# Nanobody replacements against an alphaproteobacterial isomerase

The target was 1-(5-phosphoribosyl)-5-((5-phosphoribosylamino)methylideneamino)imidazole-4-carboxamide isomerase from Alphaproteobacteria.

Target sequence, possibly a single domain: MILFPAIDLKGGNCVRLIKGDMNESTVFNTSPGGQAAIFQSAGCKWLHVVDLDGAFAGRSINNEAIGSIIDSVKCPIQLGGGIRDLKSVEHWINRGISRVILGTAAMKNPEFVKREL

Starting nanobody, numbered sequentially: QVQLVESGGGVVQTGDSLMLSCTVSGHTVEKYSTGWFRQTPRKQREFVAAITAGAGREIYGNSVKGRFTVSRDNAKNMVYLRMNSLKPEDTAVYFCAVARPGGTVLNRPERYAYWGQGTQVTVSS

The predicted pose of the binder on its target:
């Protein structure tokens, strides 16, 4: 059971990075909203979402993918990647995000997104 | 075309509850986010609450959080605003609105494409 699953977004898709390398990734779902719904159906308590492109660009990039996730589930969503100022925080909160992670902390090993089955 | 009609407004006392309804036609309340705003004569429209497309996530303005509840009925194509613990400060014309497509922020009136005519809510002290 995964209580706090994570979705990493790159190029609008759900990916896993190989050794944290942006050039070495595996797409495992092309539907971020669909992936979020799968996690909610499995009973997740929170969903951690990282905009990997946004983290490296310093601004939100995967807005459509994030919006699809927001619209697909009601569970609380924590979002990080490229969010650096109050205006951006207010944007995502008023879009429906429950908690925002600032700076590079979202790409690091957040304490509640790591769960073993 | 898209039309929204608010109903359920009226005069109530401080502490009362009231439920507003928004009947939507020409649009599907499940496919587009719906927001509630309010306006007094001297102020800009204030965000009250919204319900997102799809899953129906609820978002509230700070002044109403804990007192108001937004909901929808997809089968009737309606959105509701349940207002509890009403205060004189809640006196306003209440509008429902349908958000523009594309995952917009829900607390800003300019992000909404279609608006109702409004319904008056008056809370006496």
């Amino acid at each position: 059971m995964i209580l706090f699953p994570a979705i990493d977004l790159k190029g609008g898709n759900c990916v896993r990075l190989i050794k944290g390398d942006m050039n070495e990734s595996t797409v495992f779902n092309t539907s971020p909203g669909g992936q979020a719904a799968i996690f909610q159906s499995a009973g997740c308590k929170w969903l951690h979402v990282v905009d990997l492109d946004g983290a490296f660009a310093g601004r939100s990039i995967n807005n459509e993918a994030i919006g699809s996730i927001i619209d697909s589930v009601k569970c609380p969503i924590q979002l990080g990647g490229g969010i650096r100022d109050l205006k951006s925080v207010e944007h995502w909160i008023n879009r429906g995000i429950s908690r925002v992670i600032l700076g590079t902390a979202a790409m690091k090993n957040p304490e509640f997104v790591k769960r073993e089955l | 075309q898209v039309q929204l009609v608010e109903s359920g407004g009226g005069v109530v006392q401080t502490g009362d509850s009231l439920m507003l309804s928004c009947t939507v036609s020409g649009h599907t309340v499940e496919k587009y986010s719906t927001g509630w705003f309010r306006q007094t004569p001297r102020k800009q429209r204030e965000f009250v609450a919204a319900i997102t497309a799809g899953a129906g996530r609820e978002i509230y303005g700070n002044s109403v959080k804990g007192r108001f509840t937004v909901s929808r009925d997809n089968a009737k194509n309606m959105v509701y605003l349940r207002m509890n613990s009403l205060k004189p400060e809640d006196t306003a014309v209440y509008f429902c609105a349908v958000a523009r497509p594309g995952g917009t922020v829900l607390n800003r009136p300019e992000r909404y494409a279609y608006w109702g005519q409004g319904t008056q809510v008056t809370v006496s002290s």

All structures were modeled, and all binding outcomes were predicted from them rather than measured.

## G54D

Following G54D, the complex was predicted to be far less stable than with the starting nanobody, the first reference. Gly54, in the binder's CDR2 loop, had only grazed target Asp71, and the mutant could not be placed reliably. An added carboxylate may have repelled that aspartate, or the loop may have needed glycine's flexibility.

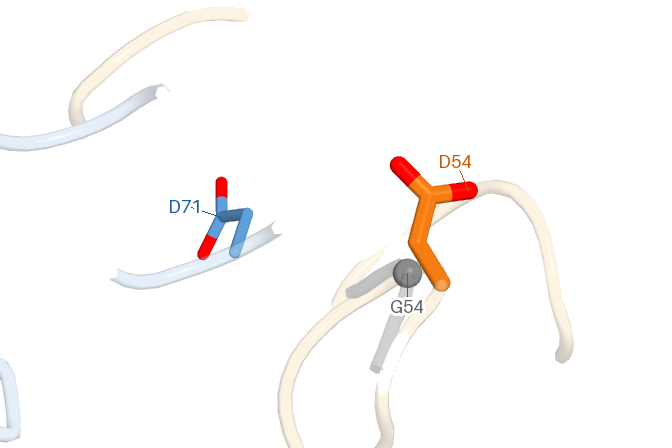
G54D beside target Asp71, with the old residue gray, the new one orange and the target blue. Here and below, any dashes link polar atoms that lie close in one sampled model; the discussion ignores those that don't recur across predictions.

## N107S

Modeling suggested that N107S greatly loosened binding versus the reference. Asn107, in the binder's CDR3 loop, had rested against target Asn94. The mutant had no dependable binding position, perhaps because the shorter serine could not maintain that contact.

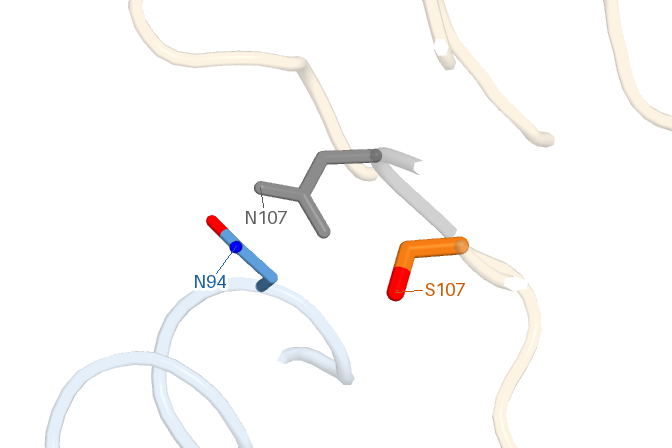
N107S beside target Asn94.

## G56K

With G56K in place, predicted binding fell sharply. CDR2's Gly56 had brushed target Lys74, and no convincing complex emerged with lysine. Repulsion between the two positive side chains was one possible cause.

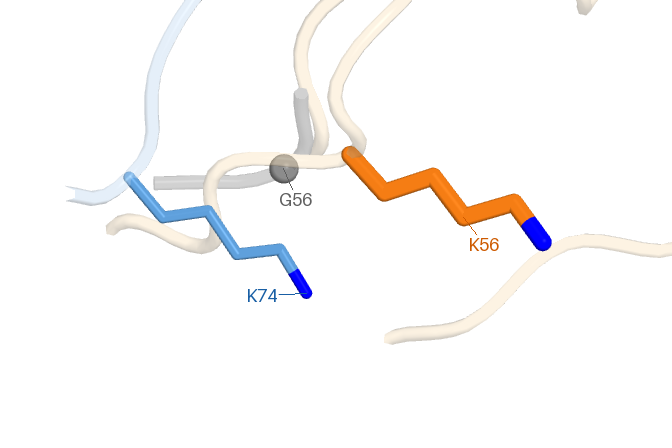
G56K beside target Lys74.

## G103Q

G103Q was expected to weaken binding greatly. CDR3's Gly103 had made only marginal contact with target Arg95, and the mutant's placement was uncertain. So slight a contact did not explain the loss.

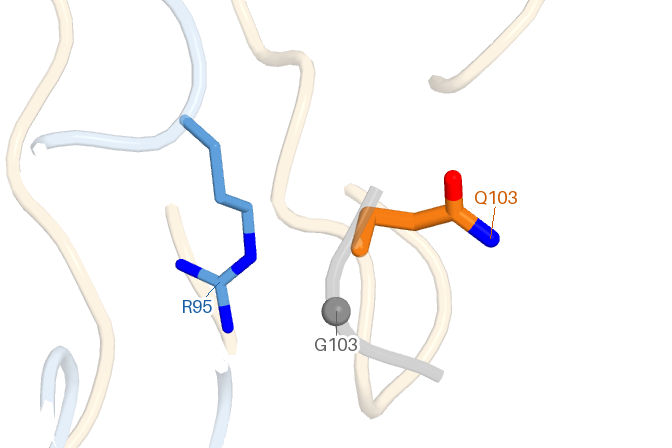
G103Q overlaid on the reference pose, near target Arg95.

## T52D + G56K + G103R

The model output for T52D + G56K + G103R was severely impaired binding, without a trustworthy arrangement. Binder Thr52 had lightly touched target Asp71 and Arg95, while the glycines bordered target Lys74 and Arg95. Each replacement could have brought like charges together, although G56K alone had already produced a large loss.

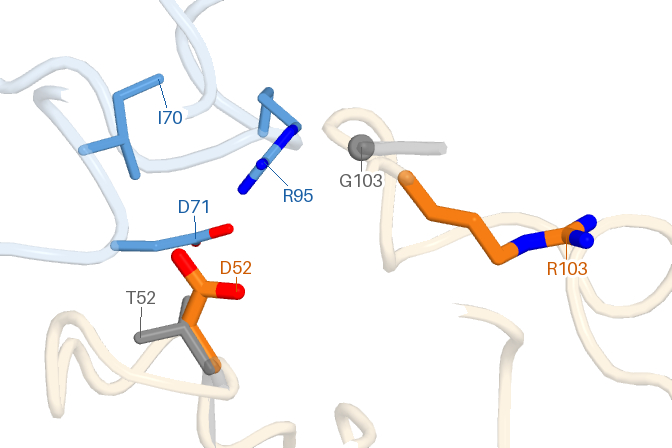
G103R and T52D overlaid on the reference pose, near target Ile70, Asp71 and Arg95.

## A53G + L106T + R108N

Following A53G + L106T + R108N, the modeled complex was far less stable and poorly defined. Binder Ala53 had skimmed target Asp71, binder Leu106 had shared a backbone-to-backbone hydrogen bond with target Asn94, and binder Arg108 had lacked a steady partner. Threonine, which branches near the backbone, may have disturbed that bond, but its effect was not isolated.

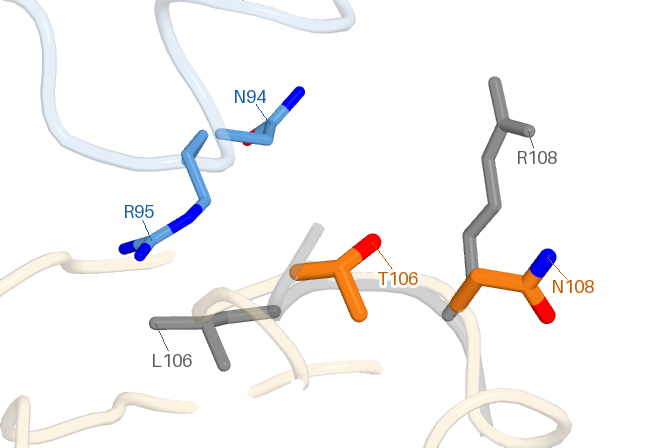
L106T and R108N overlaid on the reference pose, near target Asn94 and Arg95.

## A55D + G56Y + N107S

Modeling suggested that A55D + G56Y + N107S loosened binding drastically, leaving no clear orientation. CDR2's Ala55 had hydrogen-bonded backbone to backbone with target Asp71 and nestled against target Ser72 and Val73. That snug site probably suited a charge poorly, and tyrosine added bulk near target Lys74. However, N107S had been very costly by itself.

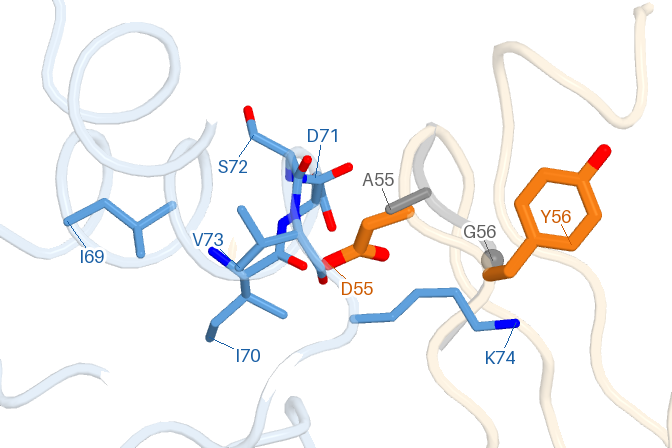
A55D and G56Y overlaid on the reference pose, along target Ile69 to Lys74.

## L106N + E110S + R111K

With L106N + E110S + R111K in place, computed binding fell steeply and the binder's position was unresolved. Of these CDR3 residues, only Leu106 had held a steady contact, its backbone bond to target Asn94. Asparagine offers the same backbone groups, so leucine's side chain may have supported the loop, though the other replacements could also have mattered.

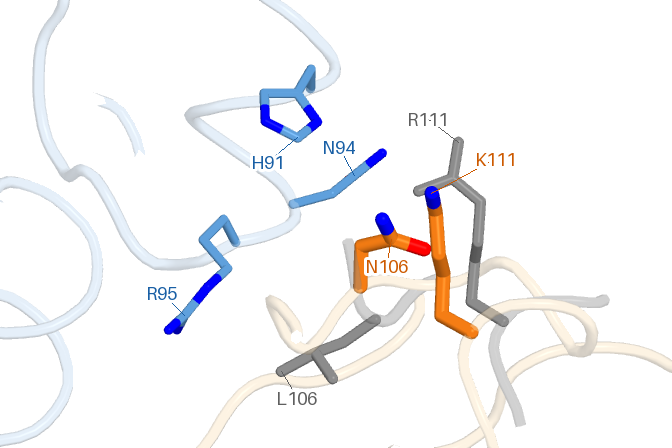
L106N and R111K near target His91, Asn94 and Arg95.

## V105A

V105A was expected to improve binding, and this mutant became the reference. CDR3's Val105 had leaned on target His91, whereas alanine met both His91 and Asn94 on that helix. Binder Ile59 also gained contact with target Arg95. Trimming valine to a methyl side chain plausibly let the binder settle closer.

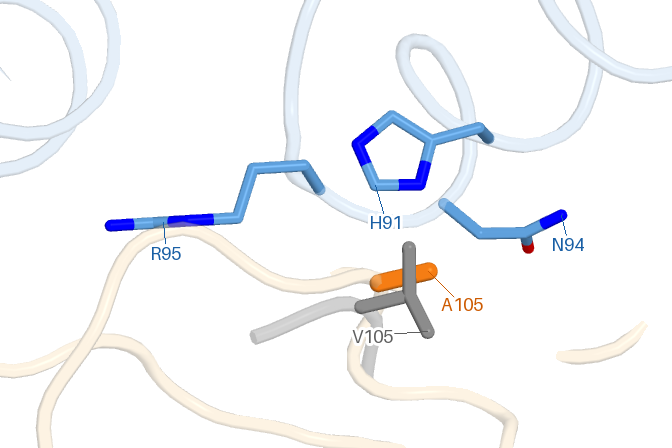
V105A beside target His91, Asn94 and Arg95.

## A55F + A105V + L106N

The model output for A55F + A105V + L106N was far weaker binding than the new reference, with no reliable geometry. The mutant undid the favorable alanine, put a large ring at the close approach to target Ser72 and Val73, and replaced the leucine bonded to target Asn94. Any of these could have contributed.

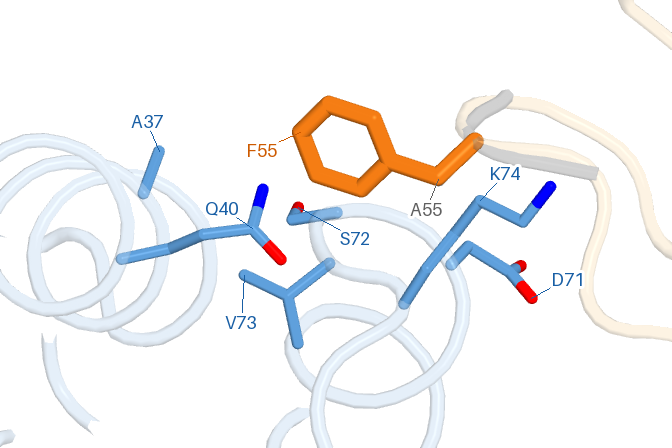
A55F overlaid on the reference pose, near target Ala37, Gln40 and Asp71 to Lys74.

## G56N

Following G56N, the complex was predicted to be much less stable, and its structure was uncertain. Neutral asparagine thus fared poorly beside target Lys74, as lysine had. Charge could not explain both results, suggesting that CDR2 needed glycine's small size or backbone freedom here.

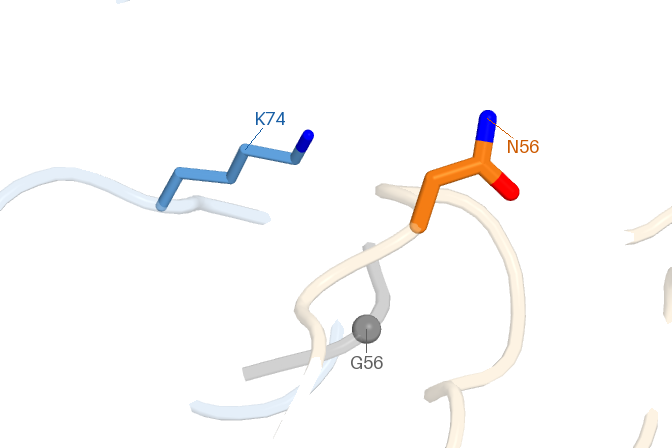
G56N beside target Lys74.

## G54L + R57Q + T104Q

Modeling suggested that G54L + R57Q + T104Q greatly loosened binding, with no credible placement. CDR2's Arg57 had hydrogen-bonded to the backbone of target Ile70, Val73 and Cys75 while lying against target Lys74, Ile77 and Gly96. A shorter, neutral glutamine probably could not reproduce that network. Added bulk at binder position 54, near target Asp71, and position 104, near target His91 and Arg95, might also have hurt.

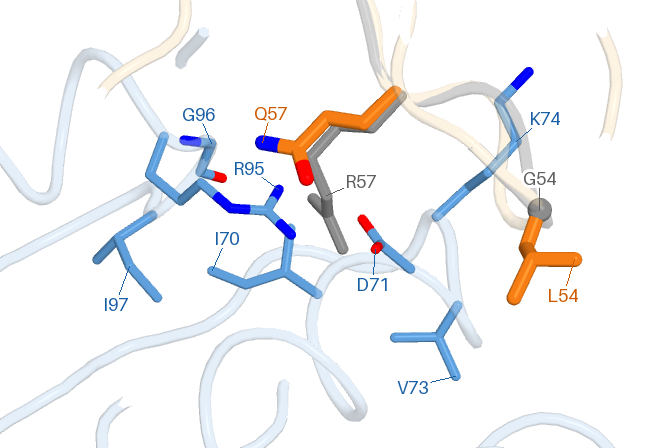
R57Q and G54L overlaid on the reference pose, near target residues including Ile70, Asp71, Val73, Lys74 and Gly96.

## I59F

With I59F in place, predicted binding dropped heavily, and no well-defined complex formed. CDR2's Ile59 had fitted against target Asn94, Arg95 and Gly96, at the end of a helix. Phenylalanine is also hydrophobic, so its larger, flat ring was the likelier problem.

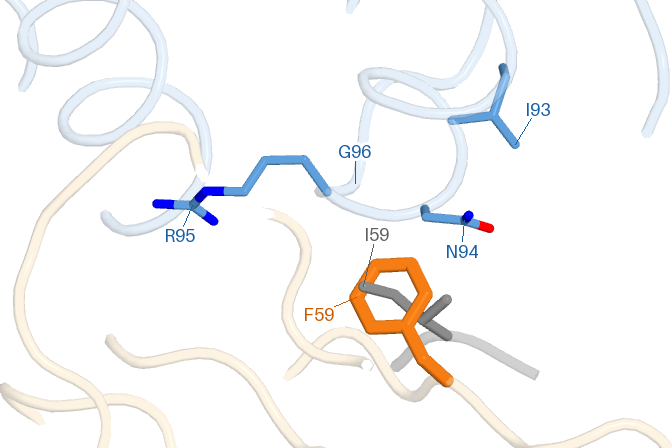
I59F beside target Ile93 to Gly96.

## G103P

G103P was expected to improve binding, and it joined V105A in the reference. Binder Gly103 had only skirted target His91, Trp92 and Arg95. Proline pressed against target Asn63 and Glu64 and made a backbone hydrogen bond to target His91. The backbone of binder Gly102 gained a hydrogen bond to target Arg95, although binder Arg111 now brought a like charge near that residue. Unlike the flexible glutamine tried earlier, proline may have held CDR3 in a shape that reached both target helices.

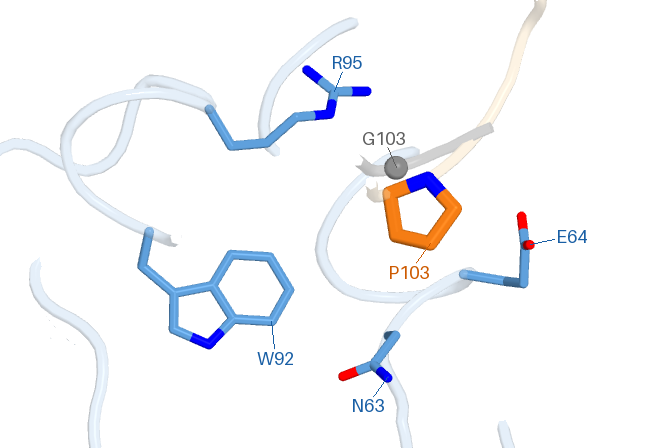
G103P among target Asn63, Glu64, Trp92 and Arg95.

## A53R + T104G + E110S

The model output for A53R + T104G + E110S was improved binding, and all three entered the reference. Where binder Ala53 had scarcely reached target Asp71, arginine lay against it and formed a salt bridge. Binder position 104 kept its faint contact with target His91 and Arg95, and position 110 still had no steady partner. The salt bridge was the most visible explanation, but A53R was not tested alone.

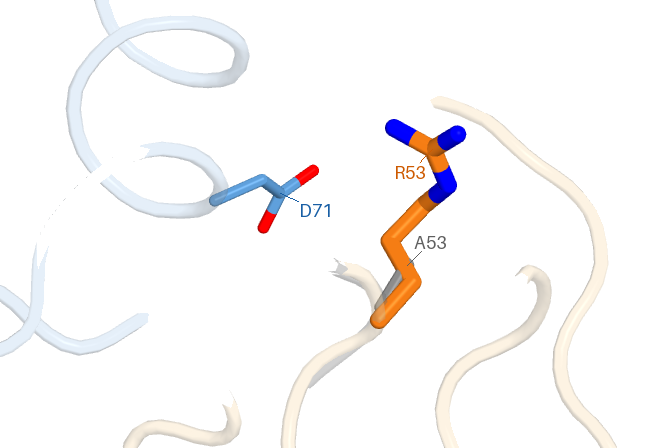
A53R beside target Asp71.

## R53Y + A55W + I59T

Following R53Y + A55W + I59T, the computed complex was far less stable, with no settled orientation. Tyrosine removed the charge paired with target Asp71, tryptophan probably crowded target Ser72 and Val73, and threonine offered less nonpolar surface to target Asn94 through Gly96. Their individual costs could not be separated.

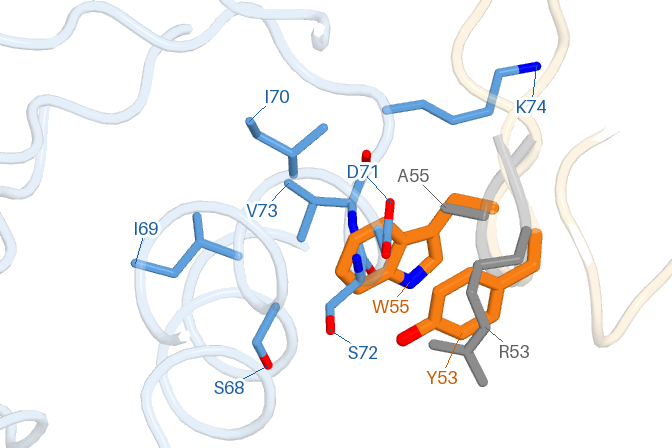
A55W and R53Y overlaid on the reference pose, along target Ser68 to Lys74.

## R57K

The modeled complex suggested that R57K left binding about unchanged, so the reference kept arginine. Lysine hydrogen-bonded to the target backbone at Lys74 and Cys75, where arginine had used Ile70, Val73 and Cys75, and it lay against target Ile70, Val73, Lys74 and Ile77. Target Lys74 also gained a hydrogen bond with the backbone of binder Gly56 and a salt bridge with binder Glu58. Either long, positive side chain apparently suited the backbone carbonyls here.

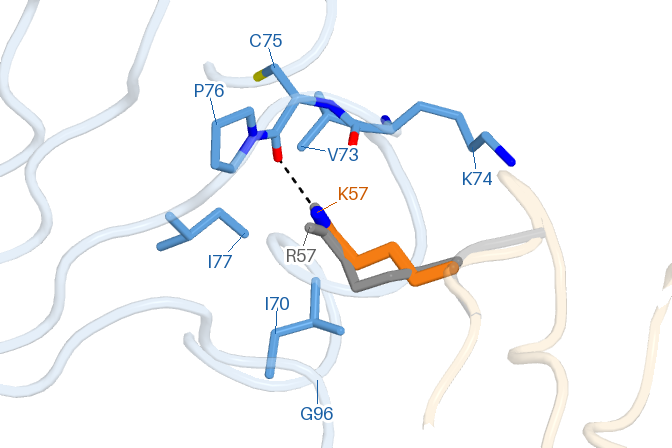
R57K among target Ile70, Val73 to Ile77, and Gly96.

## R53L + L106V + R111E

With R53L + L106V + R111E in place, predicted binding fell, and the reference stood. Binder Leu53 still touched target Asp71 but lost the salt bridge, while binder Val106 preserved the backbone bond to target Asn94. Binder Glu111 removed the like charge near target Arg95 without gaining a steady contact. The lost salt bridge was a plausible, though unisolated, cause.

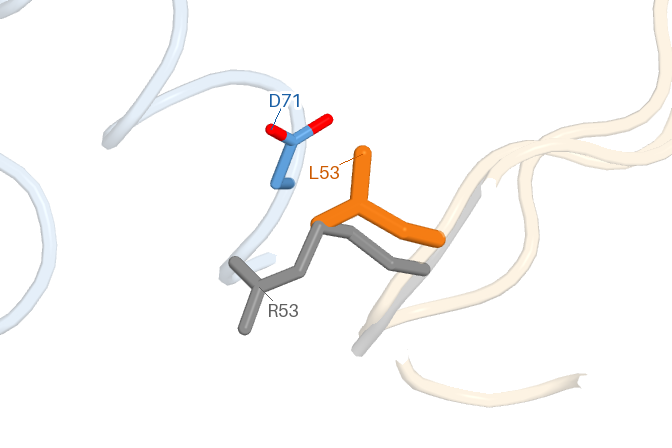
R53L beside target Asp71.

## A53R + G103P + T104G + V105A + E110S

The best design carried these five replacements. It was predicted to bind far better than the starting nanobody, with a confidently modeled interface.

Final sequence: QVQLVESGGGVVQTGDSLMLSCTVSGHTVEKYSTGWFRQTPRKQREFVAAITRGAGREIYGNSVKGRFTVSRDNAKNMVYLRMNSLKPEDTAVYFCAVARPGPGALNRPSRYAYWGQGTQVTVSS

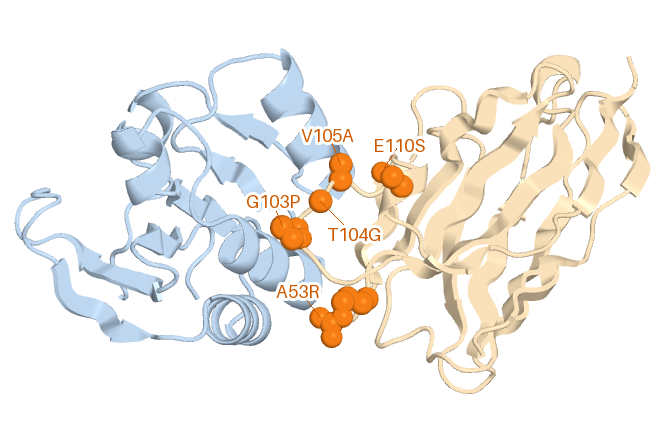
The final complex, with the target pale blue, the binder pale orange and side chains that differ from the start as orange spheres.

In CDR2, the predictions favored small residues between long, positive ones. Binder Arg53 paired with target Asp71, the compact Gly54, Ala55 and Gly56 stretch allowed a close backbone approach, and arginine or lysine at 57 bonded to the target loop around Cys75. At binder position 59, isoleucine suited the helix end at target Asn94 to Gly96.

In CDR3, they favored proline at 103 and alanine at 105 near target His91, with binder Gly102 bonded to target Arg95. Binder Asn107 and the backbone of binder Leu106 held target Asn94.

The predictions argued against replacing binder Gly54 or Gly56, putting an aromatic ring at 59 or glutamine at 103, and shortening Asn107. On the weaker evidence of combined replacements, they also disfavored bulk or charge at 55 and loss of the positive charge at 53 or 57.